# Mutating a nanobody against octanoyltransferase

The target is an octanoyltransferase from Pseudomonadota.

Target sequence: MGAPARDTRARRAPQAAHDTPVAEVSEALADLRWIAGAPTRRDASTGIVVRTLGRTDYERCSRAMRAWTDARERDTPDELWLTEHAPVYTLGLAGRREHLLRDNGIPSFKVDRGGQVTYHGPGQLVVYVMVDLARRRLGVRELVRRLEAAVVEWLGSSGIDARGKPSAPGVYVSRDGVEAKIAALGLKVRNGRTYHGIAVNVAMDLSPFADIDPCGYPGLAVAQVSEFGVATDVARAGETLAPILARTIARPSP

Starting nanobody, numbered sequentially along the chain: QVQLQESGGGLVQAGGSLRLSCAASGGTSSIELIGWFRQAPGKEREFVAASLIRLRLIYYADSVRGRFTISRDNAKNTVYLEMNSLKPEDTAVYYCAAKDEDNDDFGDFEEADFWGQGTQVTVSS

The two are predicted to dock like this:
Amino acid sequence: MGAPARDTRARRAPQAAHDTPVAEVSEALADLRWIAGAPTRRDASTGIVVRTLGRTDYERCSRAMRAWTDARERDTPDELWLTEHAPVYTLGLAGRREHLLRDNGIPSFKVDRGGQVTYHGPGQLVVYVMVDLARRRLGVRELVRRLEAAVVEWLGSSGIDARGKPSAPGVYVSRDGVEAKIAALGLKVRNGRTYHGIAVNVAMDLSPFADIDPCGYPGLAVAQVSEFGVATDVARAGETLAPILARTIARPSP
Amino acid sequence: QVQLQESGGGLVQAGGSLRLSCAASGGTSSIELIGWFRQAPGKEREFVAASLIRLRLIYYADSVRGRFTISRDNAKNTVYLEMNSLKPEDTAVYYCAAKDEDNDDFGDFEEADFWGQGTQVTVSS
């Protein structure tokens, strides 16, 4: 027991002589150990690890993604983290508080991903994309195109006609002649490595989207998979989408 | 029972390099975390770096990131701390510490299950 005894330091003065206090490092390591405990499956054809987190707290996942990205090494496999969050608004780097149109009691956080404001809640599949771009010789814009293509392919397998847009990351459908966003994308690149990812609306309460302006354009509609007569849930959506994402990410660079 | 033995400490001039070793023995397949803390005279123990073995992750304190590197020799069950661009403020006793995958998990690495005895590193100006 080389650690200081609790009783011998009855009231330790909290002097921050270090740039990384032990308590903050312990939280990062605890978050990484929490991630380590989640079920995984290695995609045999790509070597990408699919990690199923279940329902998680957004802020804890956000800390874990950053810690993972800072801690990963050259030989650390790329990962896809499948999760679902309690209701939360997030404001990306382009997000502004005026895009929160109403205080409806849902907490909001400024976050470091690209993009503007969005909503996460029960029934939305969130896939965090933990990819080493430098190792794959892959640019972030190409990764985004691959992610969009994977979601489009996945929706097509259920009879849902979807597309990406060159001018705005995300996946879009036509509903009664009106363009609607069914999946949002936003990444952060740090030291050639990505985190954050994709949010796919599966079978959720969409009403919280009415209280934000998710693109900076008033009136952008949102849609979800269940509105197209497809019976699925977040877990099944994750199981079927993840292999498509893994394959599409792992395509050789041109 | 896991036992940790540090070696490689010594006196080095500022700007120099040193490599510490932590040899682990006894039941080491259950270790999920292994890494380094340090304690300078009159200061609290501080985290330096840790390897999360199964995940292939290495986490560094900000004060050492870019200057220190953990590496492993799995055949020898040994973890190394390569310290480059050393500064007088790196002077401390360096401890190897490990945590078993068994969940005594409040996430506090200071509650590591196993500790070495320490090795002194002194960096002269």

All structures and binding effects here are computed predictions and should not be read as experimental findings.

## The CDR2 loop

Judged against the starting design, R56I+I58S+F106S is predicted to improve binding. Binder I56 keeps the backbone hydrogen bond to target T76 and adds packing against T76 and E73. S58 keeps its backbone pairing with target A71 and gains a hydrogen bond to E73, whose carboxylate suits a hydroxyl. F106S removes only a glancing contact. The pose shifts, and no single mutation can take the credit. This mutant becomes the template, the base for further changes.

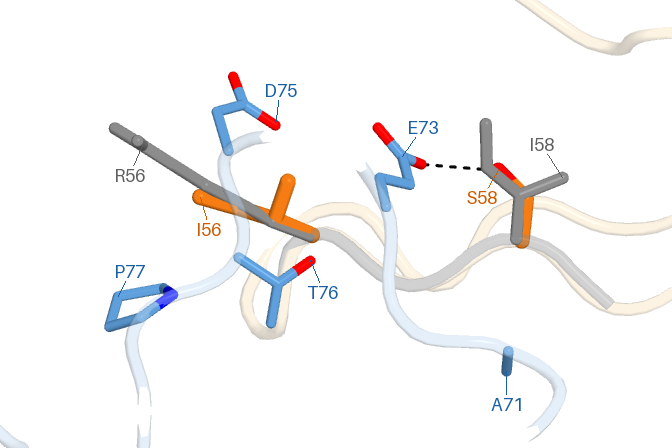
R56I and I58S near target A71, E73 and T76, with old side chains gray, new ones orange and target residues blue. Here and below, any dashes link polar atoms that lie close in one sampled model; a bond that most other predictions lack is treated as absent in the text.

I56G+S58A+G107T is probably a far worse binder. G56 loses steady contact, and A58 gives up its hydrogen bonds to target A71 and E73. In CDR3, T107 trades a backbone bond to target R33 for packing on A30. The pose shifts, plausibly because both loops lose their tethers.

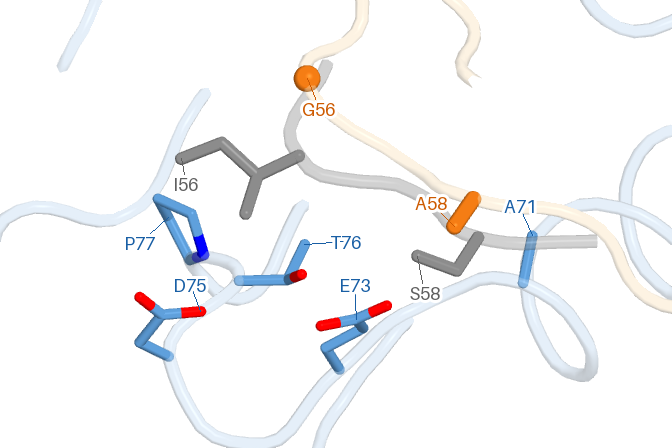
I56G and S58A near target A71, E73 and T76.

The L57I+S58N variant is a weaker predicted binder than the template. Binder L57 nestles among target L32, W68, A71 and R72, whereas I57 loses W68 and picks up T76. N58 still bonds to E73 but no longer pairs with the A71 backbone. Both new side chains resemble the old in chemistry, so shape may be what counts here.

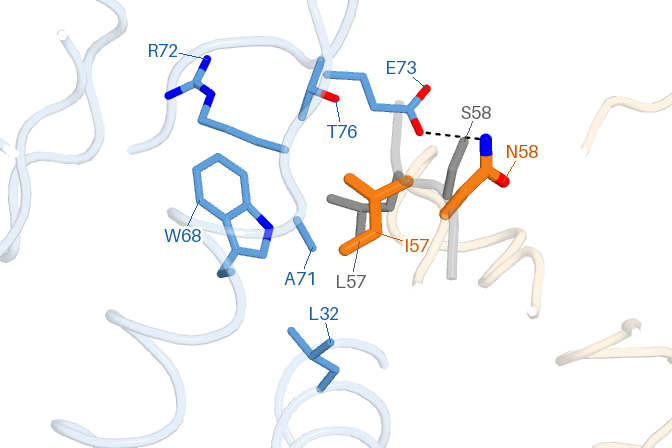
L57I and S58N with target L32, W68, A71 and E73.

## Around target R33 and L32

The binder bearing K99I+E101K outperforms the template in the predictions. Binder K99 lies against target R33, while I99 only brushes it, as does the new K101. The pose shifts, and binder N103 gains a backbone hydrogen bond to R33. Removing a positive charge beside an arginine could help, but K101 brings another, so the cause is unclear. Both mutations join the template.

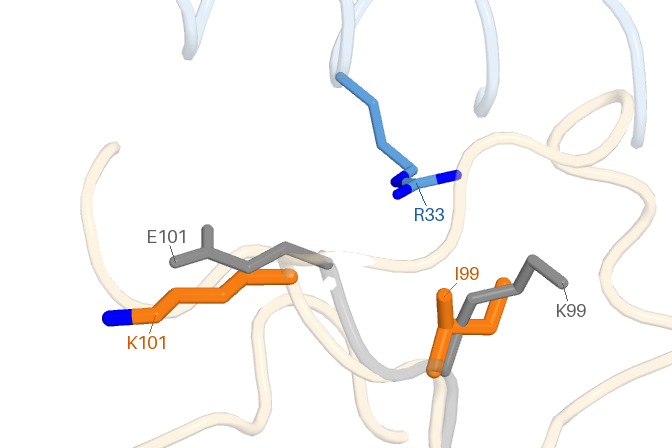
K99I and E101K beside target R33, with the old binder laid onto the new pose.

Against this template, L33E+L52Q+I56M is predicted to diminish binding sharply. In the template, binder L33 rests on target L29 and R33, and L52 on target L32 and R33. The mutant has no reliable docked structure, so its contacts are unknown. Putting two polar side chains against a leucine-rich helix face is a plausible cause, though M56 may contribute.

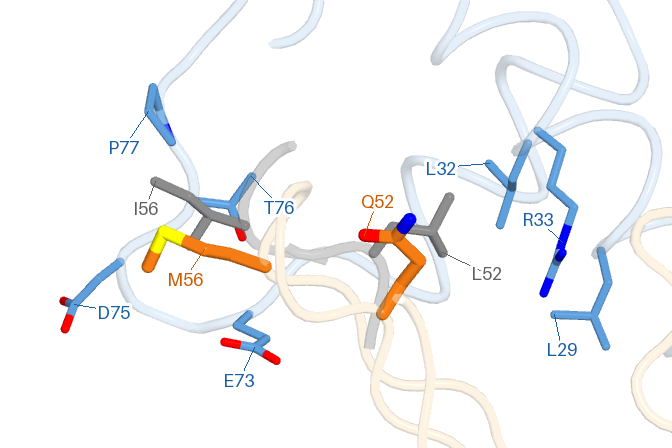
L52Q and I56M with target L29, L32, R33, E73 and T76.

## From target W68 to the V22 end of the interface

L55F+F109Y probably makes a worse binder. Binder L55 touches target A36 and W68, but F55 keeps only A36, and nearby L57 loses target L32. Y109 sits on target L29 just as F109 does. The lost contacts suggest that a rigid ring fits position 55 less well than leucine.

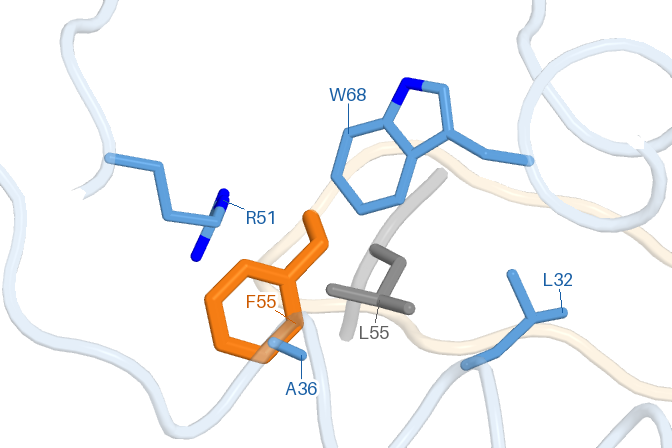
L55F among target L32, A36, R51 and W68.

The I56T+Y59S+I99L variant is expected to bind more weakly than the template. T56 swaps packing for an extra hydrogen bond to target T76, and L99 settles against target R33. Binder Y59 spreads across target V25, A28, L29 and A71, a nonpolar surface that little S59 hardly reaches. Losing that ring seems the likeliest cost, though the pose also moves.

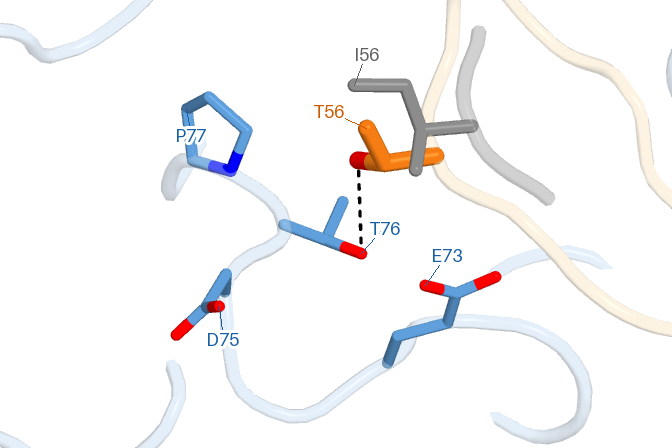
I56T near target E73 and T76.

The binder carrying I56G+E110S+E111D underperforms the template in the model. Glycine again leaves position 56 without steady contact. S110 loses a salt bridge to target R12 and most of its contact with V22, while D111 loses a faint touch on R9. As the pose shifts, binder L55 leaves target W68 and L57 leaves L32, so a disturbed CDR2 may explain the decline.

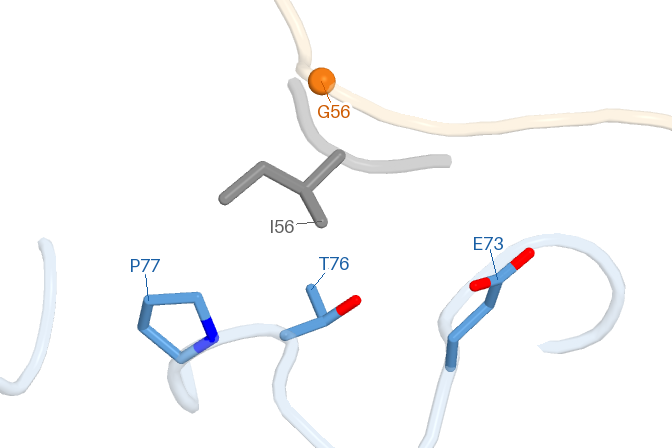
I56G near target E73, T76 and P77.

Compared with the template, R54E+L57V+D100L lowers predicted binding. E54 loses only a marginal contact with target A36, and L100 gains a backbone bond to target R33. The shorter V57 keeps target W68, A71 and R72 but no longer reaches L32. As with isoleucine, branching close to the backbone may suit this pocket poorly.

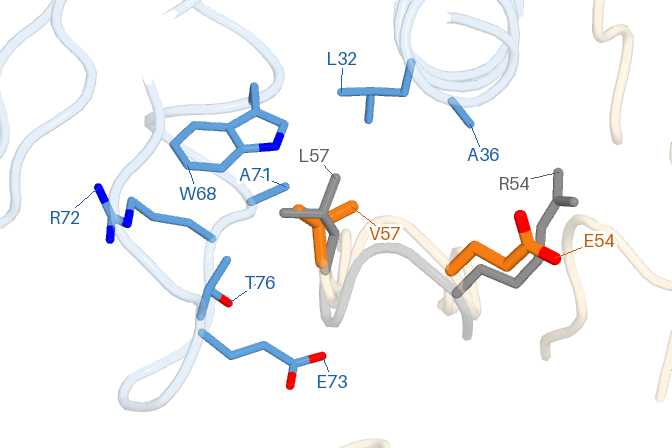
R54E and L57V with target L32, A36, W68, A71 and R72.

## CDR3, the V22–R33 helix and the neighboring CDR2 contacts

L33I+I99L+E110L is probably a better binder. Binder I33 keeps target R33 but lets go of L29. L99 lies more fully against R33, whose long aliphatic stem can accommodate a hydrophobic neighbor. L110 gives up the salt bridge to target R12 and packs against V22 and S26. The pose shifts and some contacts elsewhere disappear, so the gain has no single clear source. All three mutations enter the template.

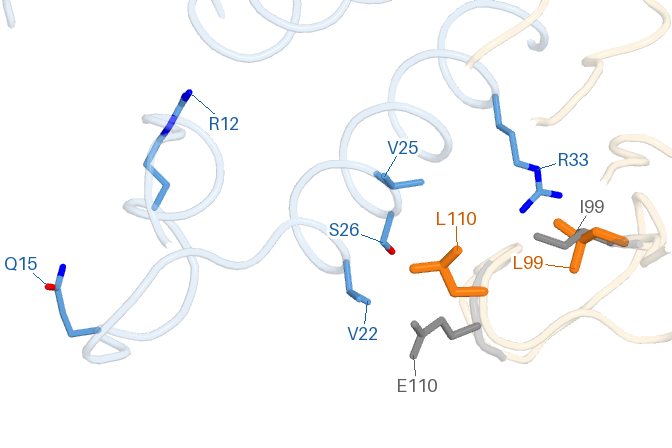
I99L and E110L with target R12, V22, S26 and R33.

The R54E+L110A variant is predicted to bind about as well as this new template, which stays in place. E54 drops a slight contact with target A36, and A110 only grazes V22 and S26. Apparently neither position contributes much. That casts doubt on leucine packing at 110 as the source of the last gain, and points toward L57V in the earlier mutant containing R54E.

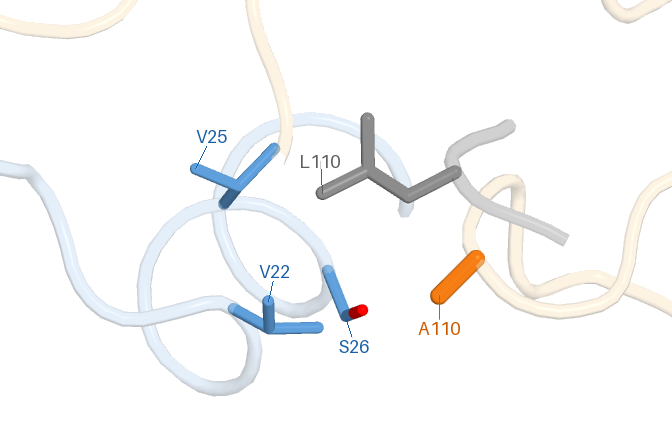
L110A near target V22, V25 and S26.

The binder bearing R54V+L57R falls far below the template in the predictions. The model cannot place it confidently on the target. Since position 54 tolerates glutamate, suspicion falls on R57, which would bring a long, charged side chain into the largely nonpolar pocket at target L32 and W68, beside the target's own R72.

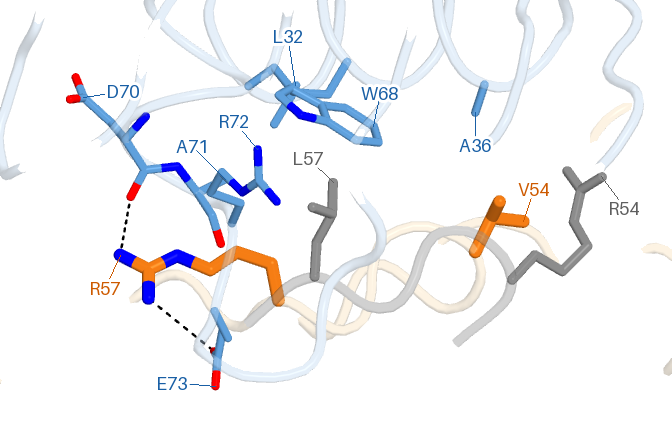
R54V and L57R with target L32, A36, W68 and R72.

Judged against the template, D100L+L110S leaves predicted binding about the same and is not carried forward. Position 100 skims target R33 with either side chain, and S110 retains little contact with V22 and S26. Binder D102 and D105 form new salt bridges to R33 without a net benefit. Either those bridges offset the lost packing or neither matters much.

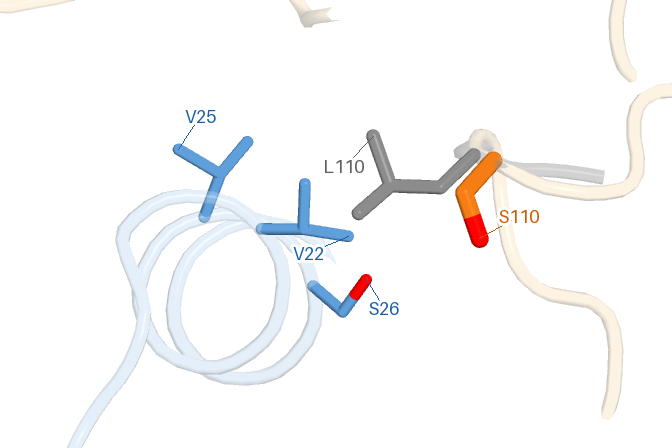
L110S near target V22, V25 and S26.

L55S+Y59P+L99G is probably a far worse binder. S55 loses the hydrophobic contacts with target L32 and W68, and G99 no longer holds R33. P59 touches target L32 and A71 but abandons V25, A28 and L29, and proline also constrains the backbone. The nanobody adopts a different pose, plausibly because three supports go at once.

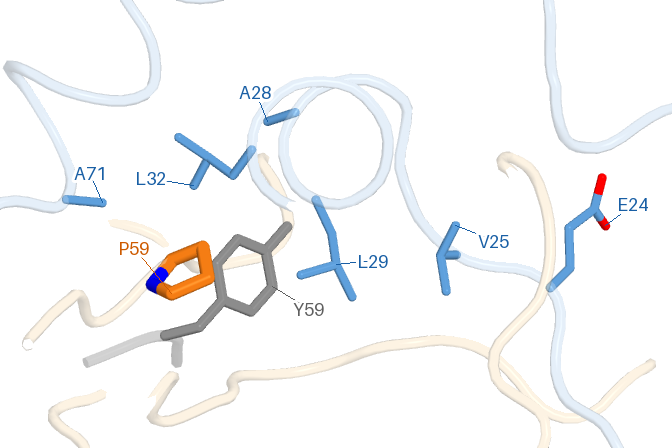
Y59P with target V25, A28, L29, L32 and A71.

## The whole interface

The best design overall is the template made by L33I+I99L+E110L. It differs from the start by L33I+R56I+I58S+K99L+E101K+F106S+E110L and is predicted to bind far better, with a confidently modelled interface.

Final sequence: QVQLQESGGGLVQAGGSLRLSCAASGGTSSIEIIGWFRQAPGKEREFVAASLIRLILSYYADSVRGRFTISRDNAKNTVYLEMNSLKPEDTAVYYCAALDKDNDDSGDFLEADFWGQGTQVTVSS

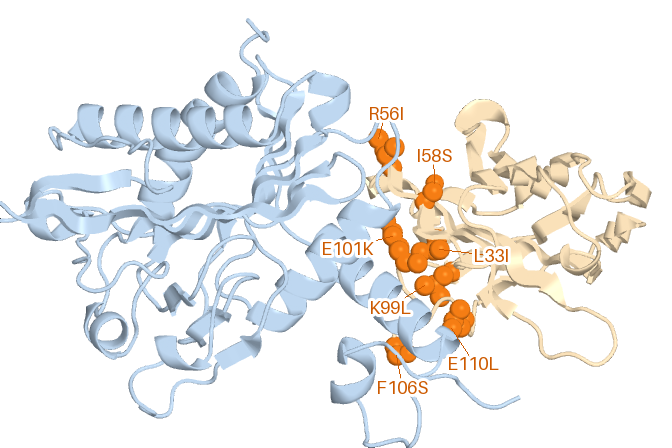
The final complex, with the target pale blue, the binder pale orange and side chains that differ from the start as orange spheres.

The predictions favor a hydrophobic CDR2 against the target's helices, though every position was tested in combination with others. They prefer leucines at binder 55 and 57 against target L32 and W68, supported by L52, and a tyrosine at 59 covering V25, A28, L29 and A71. Along the neighboring target loop, they favor isoleucine at binder 56 on T76, and serine at 58 bonding to E73 while its backbone pairs with A71.

In the best model, target R33 is met by aliphatic side chains at binder 33 and 99, a salt bridge from binder E32, and backbone bonds from K101 and G107. Binder F47 and F109 cover target V25 and L29. Positions 54, 100 and 110 appear more forgiving.

The changes to avoid, on these predictions, are glycine at 56, arginine or a β-branched residue at 57, loss of the ring at 59, and polar replacements at 33, 52 or 55.